# Substitutions in a minibinder against Posidoniimonas FliL

The binder covered a surface of the flagellar protein FliL from Posidoniimonas that included a strand running from Ser131 to Arg137, a neighbouring stretch from Gln101 to Leu105, and an acidic loop around Glu26. The target sequence may represent just one domain of the protein.

Target sequence: MRYRASALCLLSCLLSWAPPARAAEEAPPEEPGLVGFELGSFVLREYQPLEDVTTRLIFTVHASVSEQIATDFSKLLASRTHRVRDQVLTAARLASSEELQDPELRMLRRRIHLRLKHSLPELDIADIHLSEFQLYRD

The starting design was a 63-residue minibinder with one helix and three strands. Its first strand paired with the target's strand through backbone hydrogen bonds.

Starting sequence: ERELIKRFIEEAIKKILKQKINGLGLAFFPYVYGKYIYYIQIRNEMKDGEIIVLEIIVIKRKR

This is the structural model for those sequences.
Amino acid sequence: MRYRASALCLLSCLLSWAPPARAAEEAPPEEPGLVGFELGSFVLREYQPLEDVTTRLIFTVHASVSEQIATDFSKLLASRTHRVRDQVLTAARLASSEELQDPELRMLRRRIHLRLKHSLPELDIADIHLSEFQLYRD
Amino acid sequence: ERELIKRFIEEAIKKILKQKINGLGLAFFPYVYGKYIYYIQIRNEMKDGEIIVLEIIVIKRKR
Repeated sequence: MRYRASALCLLSCLLSWAPPARAAEEAPPEEPGLVGFELGSFVLREYQPLEDVTTRLIFTVHASVSEQIATDFSKLLASRTHRVRDQVLTAARLASSEELQDPELRMLRRRIHLRLKHSLPELDIADIHLSEFQLYRD
Repeated sequence: ERELIKRFIEEAIKKILKQKINGLGLAFFPYVYGKYIYYIQIRNEMKDGEIIVLEIIVIKRKR
């Protein structure tokens, strides 16, 4: 009777846990043929007078663009950073409490994407992703 | 897979603590591993640099 499979399984479990954590950390979802760019990190404070509460919204926005335009995208973004930031902040200020409760933030992502497509079509953004989303009420 | 999810949760809590904000919080962190994306949802209360975790929900989606 051989118990080597059990010993090898324990070794495999120890070895298999190291690589996944590094590969997955903070990476936005990417499709083949797309490249991710960080558009920025954002902090909004908003006073809600009906509740007498100040909310603080924190998140990072990433754009996915085709590999074919990735080099040009960096240059286009560099001169348009303020306009991109303004569009993202405006989209976030319009978000309802219900939209901010969605773990995938589908409506907020869609609003950001549409505003950027309309205001800055030359960026040719394929998709919008959010990371490190935090909402505080104080 | 459990150990992987624990690492995602630990990383998410570290990021929440970095904000040093008081109040009731809601946070979402997407983590990609292989063909899956894991949304870590944390509800918490922050007070003077300390965290009370109220709820953790993990949502697994296929990319």

All structures and effects described here came from computational prediction, and none was measured. Each variant was built on the running best and compared with it, and every substitution was in the binder.

## Variant 1: Phe28 to Met

Following Phe28 to Met, the target was predicted to be bound far better than by the starting design. In the first strand, Phe28 had lain against target Gln101, Asp102, Pro103, Leu105 and Phe133. Methionine kept Leu105 and Phe133, along with the backbone hydrogen bond to Phe133, and reached Leu130 while leaving the Gln101 to Pro103 stretch.

Binder Gln41 now hydrogen-bonded to the backbone of target Gln101 and rested on Pro103, although the binder's helix gave up some contacts. The rigid ring may have crowded this site and kept the second strand from settling. Met28 was carried forward.

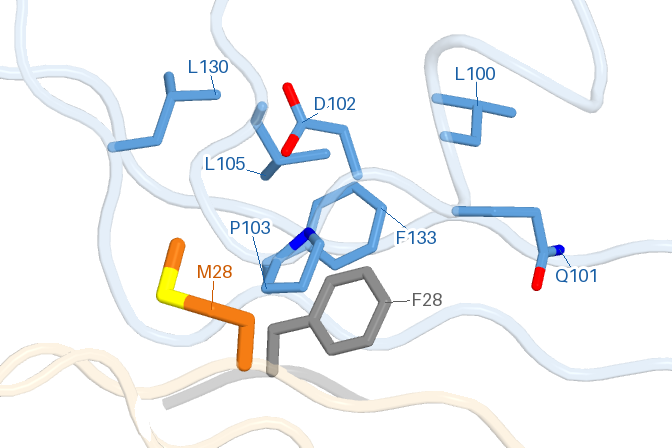
Phe28 to Met, with the old side chain in gray, the new one in orange, and target residues including Pro103, Leu105, Leu130 and Phe133 in blue. Throughout, dashed lines are the polar contacts of just the one model drawn; the discussion ignores those that don't recur across predictions.

## Variant 2: Tyr31 to Ile

Applied to this binder, Tyr31 to Ile was predicted to be detrimental to binding. The first-strand tyrosine had rested against Glu25 and Glu26 in the target's acidic loop, whereas isoleucine only grazed Glu25. The salt bridge from binder Lys15 to target Glu132 also disappeared. A short, branched side chain probably could not cover the loop as the broad ring had, and Tyr31 stayed.

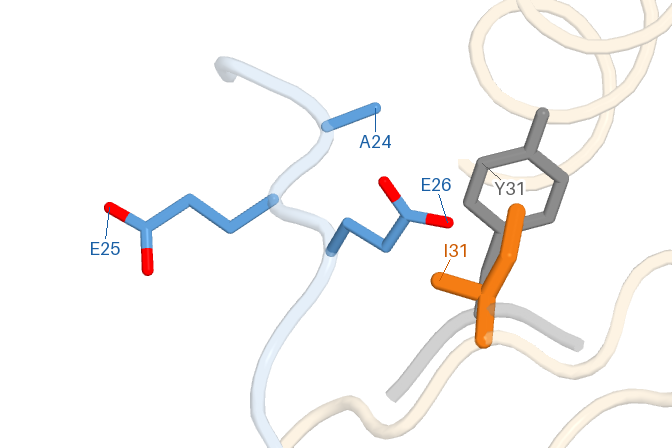
Tyr31 to Ile, beside target Ala24, Glu25 and Glu26.

## Variant 3: Ile21 to Phe and Ile59 to Val

For Ile21 to Phe together with Ile59 to Val, the call was better predicted binding. In the loop after the binder's helix, Phe21 kept isoleucine's contacts with target Arg56 and Tyr136 and extended to Ile58. In the third strand, Val59 touched target Pro103 and Glu104 just as isoleucine had.

An aromatic ring plausibly suited a patch made of an arginine, an isoleucine and a tyrosine, but neither substitution was tested alone, so the gain belonged to the pair. Both were carried forward.

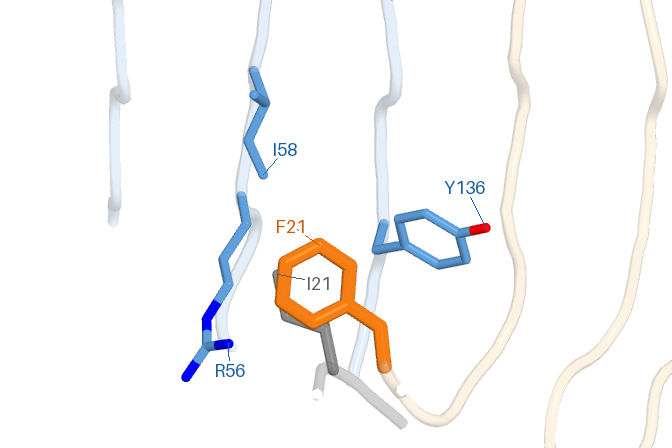
Ile21 to Phe, with target Arg56, Ile58 and Tyr136.

## Variant 4: Met28 to Ser

With Met28 to Ser, modelled binding held about steady. Serine lost the packing on target Leu105 and Leu130, kept both the contact and the backbone bond with Phe133, and added a hydrogen bond to the backbone of Pro103. Binder Arg43 lost its hydrogen bond to target Gln101.

Since a small polar residue did about as well as methionine, the earlier gain probably owed more to removing the ring than to filling a hydrophobic pocket. Met28 was retained.

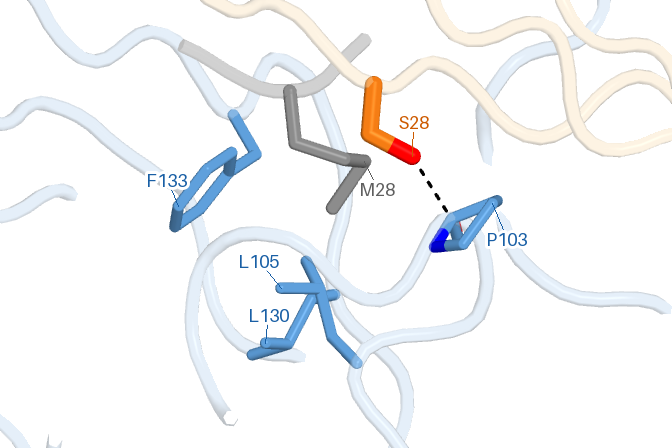
Met28 to Ser, among target Pro103, Leu105, Leu130 and Phe133.

## Variant 5: Gly34 to Ser

For Gly34 to Ser, the model expected binding to hold. Neither residue made a lasting contact with the target from this loop between the first and second strands. The turn apparently had room for a small side chain but gained nothing from it, and the running best was unchanged.

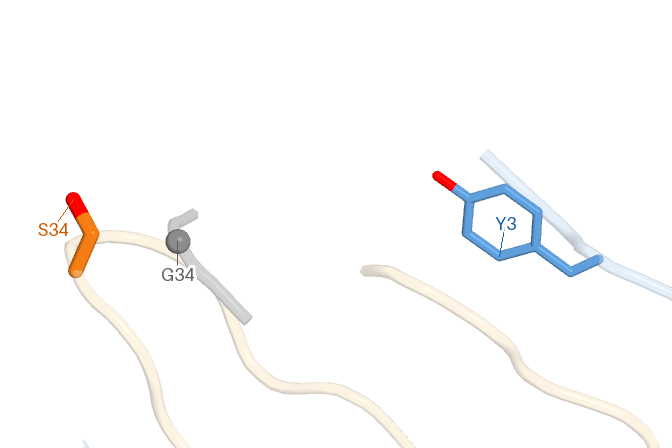
Gly34 to Ser, with target Tyr3.

## Variant 6: Leu24 to Tyr

Given Leu24 to Tyr, the model expected essentially unaltered binding. This first-strand position met target Arg137 through a backbone hydrogen bond, which tyrosine preserved. Such a bond uses no side-chain atoms, which probably explained why the larger ring made little difference. Leu24 stayed.

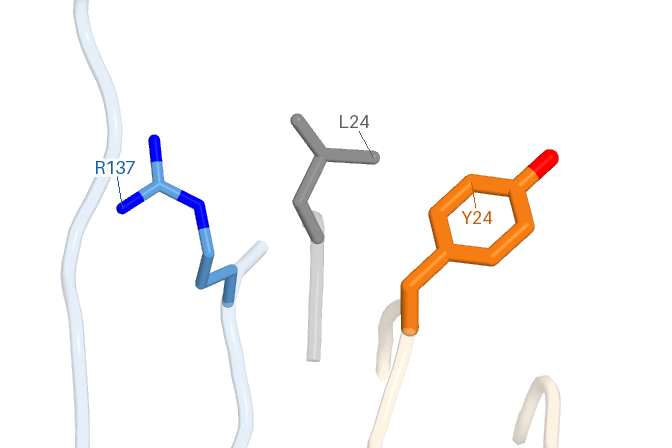
Leu24 to Tyr, next to target Arg137.

## Variant 7: Gln41 to Leu

Following Gln41 to Leu, the target was predicted to be bound far worse than by the running best. Leucine still lay on target Pro103 from the second strand, but it had no polar group to replace glutamine's hydrogen bond to the Gln101 backbone. The binder shifted, separating its Met28, Arg43 and Ile57 from target Leu130, Gln101 and Pro103, respectively. The amide seemed to help position the sheet, and Gln41 was kept.

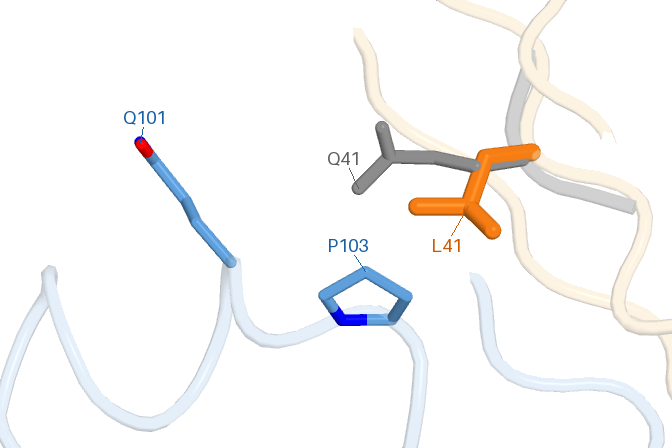
Gln41 to Leu near target Gln101 and Pro103, with the old binder laid onto the new pose.

## Variant 8: Val59 to Met

Applied to this binder, Val59 to Met was predicted to be strongly detrimental to binding. Methionine kept valine's contacts with target Pro103 and Glu104 and also reached Arg2. The pose moved, however, and binder Tyr31 came away from target Glu26. Valine and isoleucine are compact, branched residues that favor strands, so a longer, flexible chain may have seated this strand less well. Val59 remained.

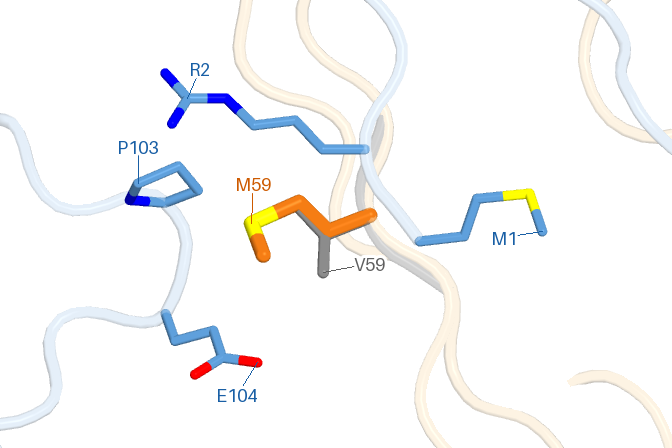
Val59 to Met with target Met1, Arg2, Pro103 and Glu104, the old binder laid onto the new pose.

## Variant 9: Tyr38 to Glu

For Tyr38 to Glu, the call was far worse predicted binding. The second-strand tyrosine had no persistent contact with the target, yet with glutamate the model could not place the binder confidently. Lost contacts did not explain this. The ring may have supported the binder's own fold, or the added negative charge may have suited this acidic surface poorly. Tyr38 was kept.

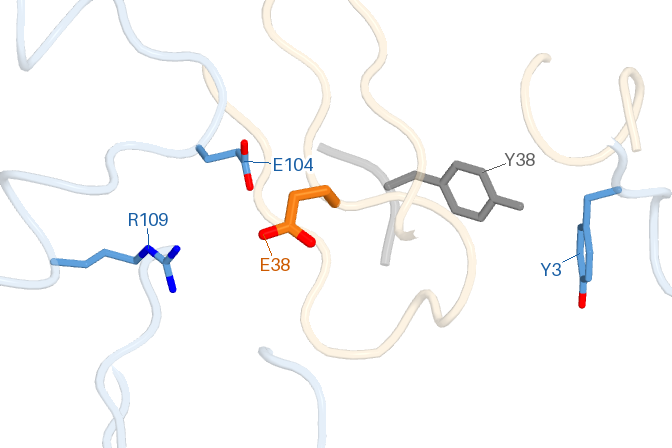
Tyr38 to Glu with target Tyr3, Glu104 and Arg109, the variant laid onto the earlier design's pose.

## Variant 10: Leu26 to Phe

With Leu26 to Phe, modelled binding deteriorated sharply. Leu26 sat in the paired first strand, with its side chain against target Gln101 and its backbone hydrogen-bonded to Leu135. The phenylalanine variant gave no reliable pose, so its contacts could not be read. A rigid ring may have been too bulky for the space beside the paired strands, and Leu26 stayed.

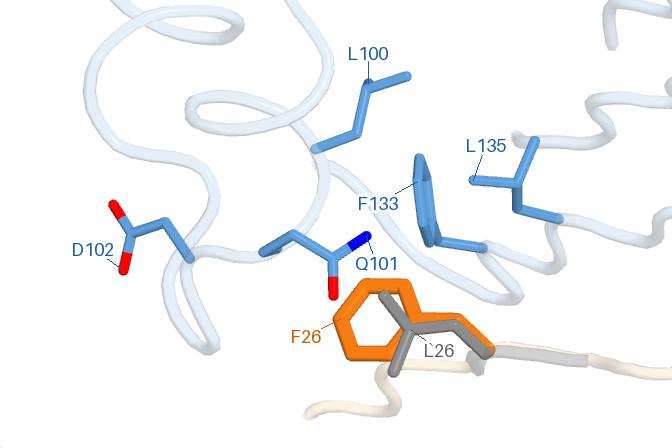
Leu26 to Phe among target Leu100, Gln101, Asp102, Phe133 and Leu135, the variant laid onto the earlier design's pose.

## Variant 11: Arg2 to Leu and Leu4 to His

For Arg2 to Leu combined with Leu4 to His, the model expected binding to stay about level. Both positions lay at the start of the binder's helix and had no stable contact with the target before or after. Their distance from the interface probably made the changes in charge and polarity tolerable. Neither was carried forward.

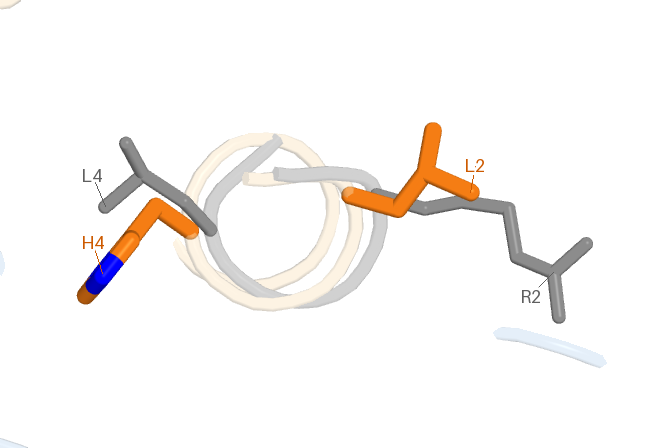
Arg2 to Leu and Leu4 to His, with the old binder laid onto the new pose and no target residue close enough to draw.

## Variant 12: Ile16 to Val and Leu24 to Met

Given Ile16 to Val and Leu24 to Met, the model expected greatly diminished binding. In the helix, Ile16 had brushed target Gln134 and Tyr136, while valine brushed only Tyr136. Met24 kept the backbone bond to target Arg137.

These local differences were small, but the binder shifted. Its Gln19 gained target Tyr136, while its Phe21 left Arg56 and Ile58 and its Val32 left Pro29. Packing between the binder's helix and sheet may have changed, though the two effects could not be separated. Both substitutions were dropped.

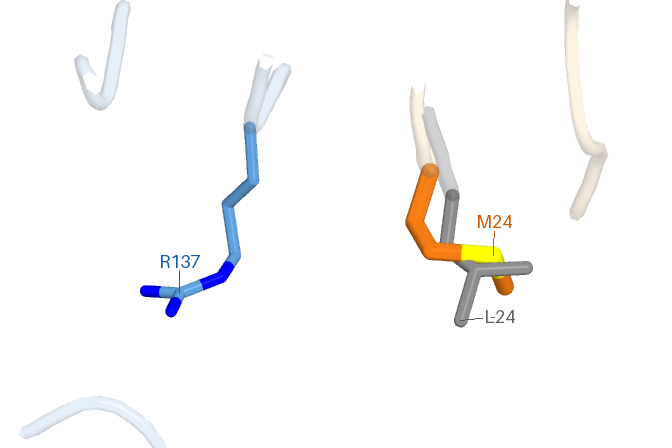
Leu24 to Met beside target Arg137, with the old binder laid onto the new pose.

## Variant 13: Ile57 to Lys

Following Ile57 to Lys, the target was predicted to be bound better than by the running best. Both side chains lay against target Pro103 from the third strand, so the contacts did not account for the gain. Lysine can pack through its hydrocarbon stem, and its positive tip may have complemented target Asp102 and Glu104 from a distance, although no new salt bridge appeared. Lys57 was carried forward.

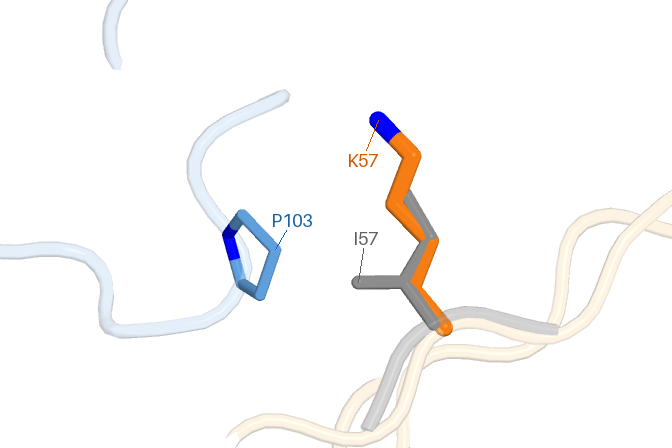
Ile57 to Lys, against target Pro103.

## Variant 14: Leu26 to Ala

Applied to this binder, Leu26 to Ala was predicted to be highly detrimental to binding. Alanine kept the backbone bond to target Leu135 but no longer reached Gln101. The pose shifted, with binder Met28 leaving target Leu130 and binder Arg43 losing its bond to Gln101. Taken with the phenylalanine result, this suggested a space that needed filling but had a size limit. Leu26 was retained.

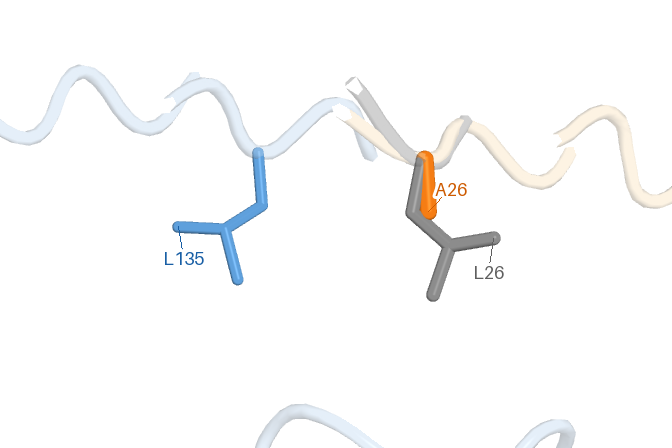
Leu26 to Ala beside target Leu135, with the old binder laid onto the new pose.

## Variant 15: Gln41 to Arg

For Gln41 to Arg, the call was far worse predicted binding. Like glutamine, arginine hydrogen-bonded to the backbone of target Gln101 and lay on Pro103. Elsewhere, binder Arg7 picked up target Pro20, but binder Met28, Tyr31 and Val59 lost target Leu130, Ala24 and Glu104, respectively.

The hydrogen bond alone was evidently not enough. Together with the leucine variant, this suggested that the site needed a polar group on a neutral side chain of about glutamine's length. Gln41 stayed.

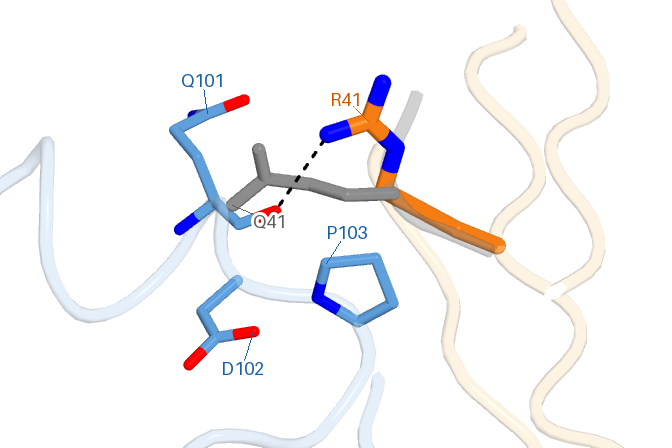
Gln41 to Arg, with target Gln101, Asp102 and Pro103.

## Variant 16: Phe29 to Trp

With Phe29 to Trp, modelled binding deteriorated greatly. Tryptophan kept this first-strand position's contacts with target Glu26, Glu132 and Gln134 and even added a hydrogen bond to Glu26. Around it, however, binder Gln19, Ala27 and Tyr31 came away from target Ile58, Gln134 and Ala24, respectively. The larger ring may have pushed its neighbours off the surface, costing more than the new bond returned. Phe29 was kept.

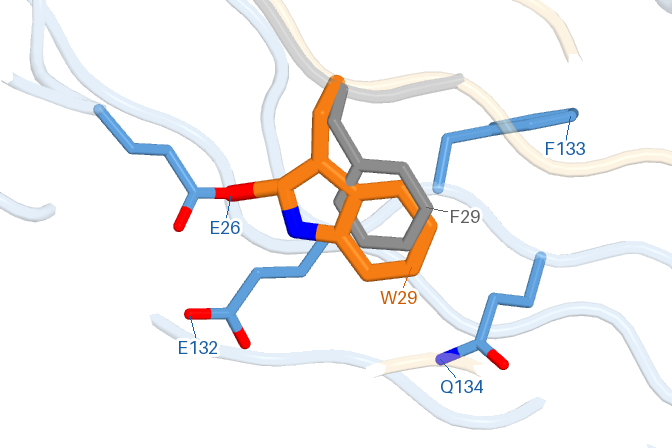
Phe29 to Trp with target Glu26, Glu132, Phe133 and Gln134, the old binder laid onto the new pose.

## Variant 17: Asn22 to Asp

For Asn22 to Asp, the model expected binding to hold roughly level. This loop asparagine had only skimmed target Tyr136, Arg137 and Asp138. Aspartate placed a negative charge near Asp138, and binder Met28 lost touch with target Leu130. Water probably screened the repulsion at this edge of the interface. The running best kept Asn22.

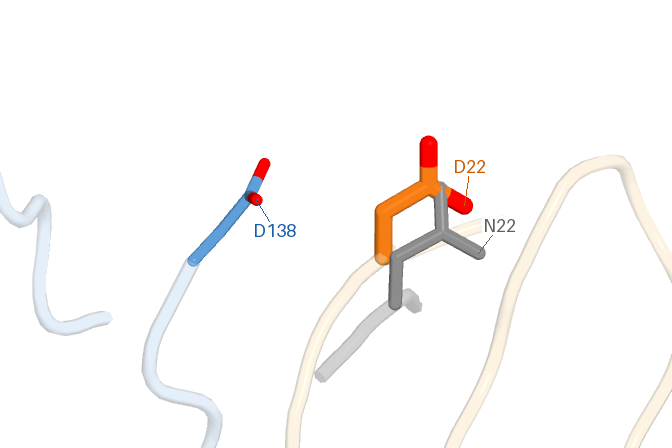
Asn22 to Asp, near target Asp138.

## Variant 18: Leu26 to Tyr

Given Leu26 to Tyr, the model expected much diminished binding. Tyrosine kept the contact with target Gln101 and the backbone bond to Leu135, and it also reached Phe133. The binder moved, bringing its Tyr39 onto target Pro103 but breaking the bond from its Gln41 to the Gln101 backbone. Binder Met28 and Tyr31 also left target Leu130 and Ala24. As with phenylalanine, the ring seemed too large for the site, and Leu26 remained.

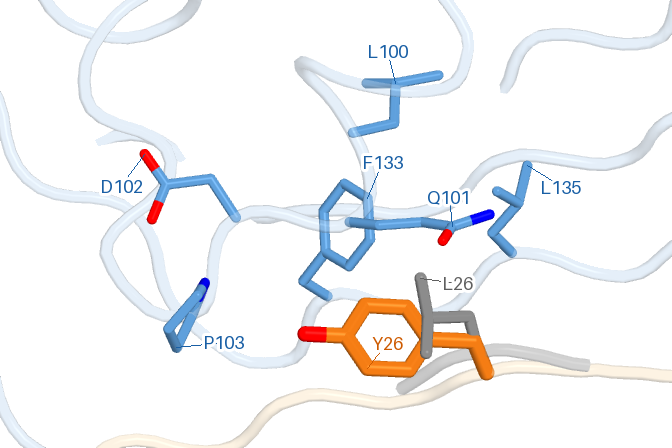
Leu26 to Tyr, among target residues including Leu100, Gln101, Pro103, Phe133 and Leu135.

## Variant 19: Ile16 to Val and Arg63 to Lys

Following Ile16 to Val and Arg63 to Lys, the target was predicted to be bound worse than by the running best. Val16 lightly touched target Gln134 and Tyr136, as isoleucine had. At the binder's C terminus, lysine traded arginine's hydrogen bond to the backbone of target Glu30 for packing on Pro29. Binder Gln19 moved from target Ile58 to Gln134, and binder Asn44 lost its packing and hydrogen bond with Tyr136.

The lost hydrogen bonds may have contributed. Both variants containing Val16 fared poorly, but it was never tested alone and could not be singled out. Neither substitution was kept.

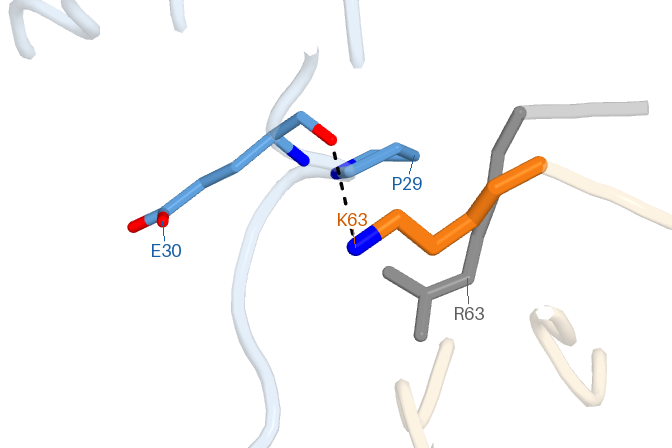
Arg63 to Lys, beside target Pro29 and Glu30.

## The final design

The overall best was variant 13, which combined Ile21 to Phe, Phe28 to Met, Ile57 to Lys and Ile59 to Val. It had a confidently modelled interface and was predicted to bind far better than the starting design.

Final sequence: ERELIKRFIEEAIKKILKQKFNGLGLAMFPYVYGKYIYYIQIRNEMKDGEIIVLEIKVVKRKR

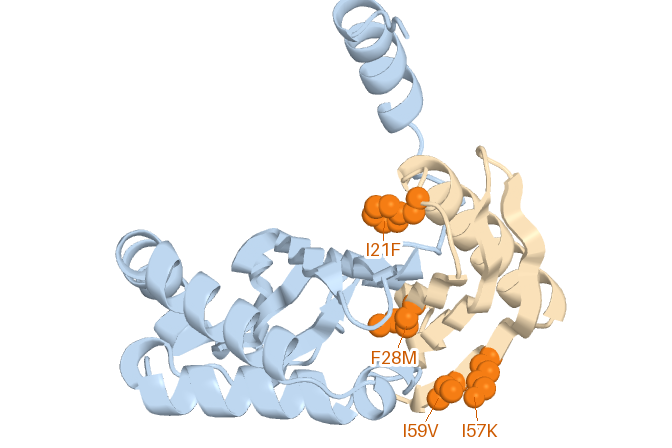
The whole final complex, with the target in pale blue, the binder in pale orange and the side chains that differ from the start as orange spheres.

## What this target wants from a binder

The predictions favored a strand paired with target Phe133, Leu135 and Arg137 through the backbone of binder positions 28, 26 and 24, with closely fitted side chains along it. Position 26 called for leucine's intermediate size, since alanine and aromatic rings were both strongly disfavored. Position 28 did better with methionine or serine than with phenylalanine. Toward the target's acidic loop, phenylalanine was preferred to tryptophan at 29, and tyrosine to isoleucine at 31.

Over target Gln101 to Glu104, the predictions favored glutamine's neutral amide at binder position 41, lysine at 57 and a compact, branched residue at 59. Phenylalanine at 21, against target Arg56, Ile58 and Tyr136, was favored in combination with Val59. Binder positions 2, 4, 22 and 34 tolerated the substitutions tried, as did tyrosine at 24.

The predictions argued against leucine or arginine at 41, methionine at 59, glutamate at 38 and both pairs containing valine at 16. Extra bulk was a recurring hazard, because a side chain could gain a contact of its own while the binder's fit loosened elsewhere.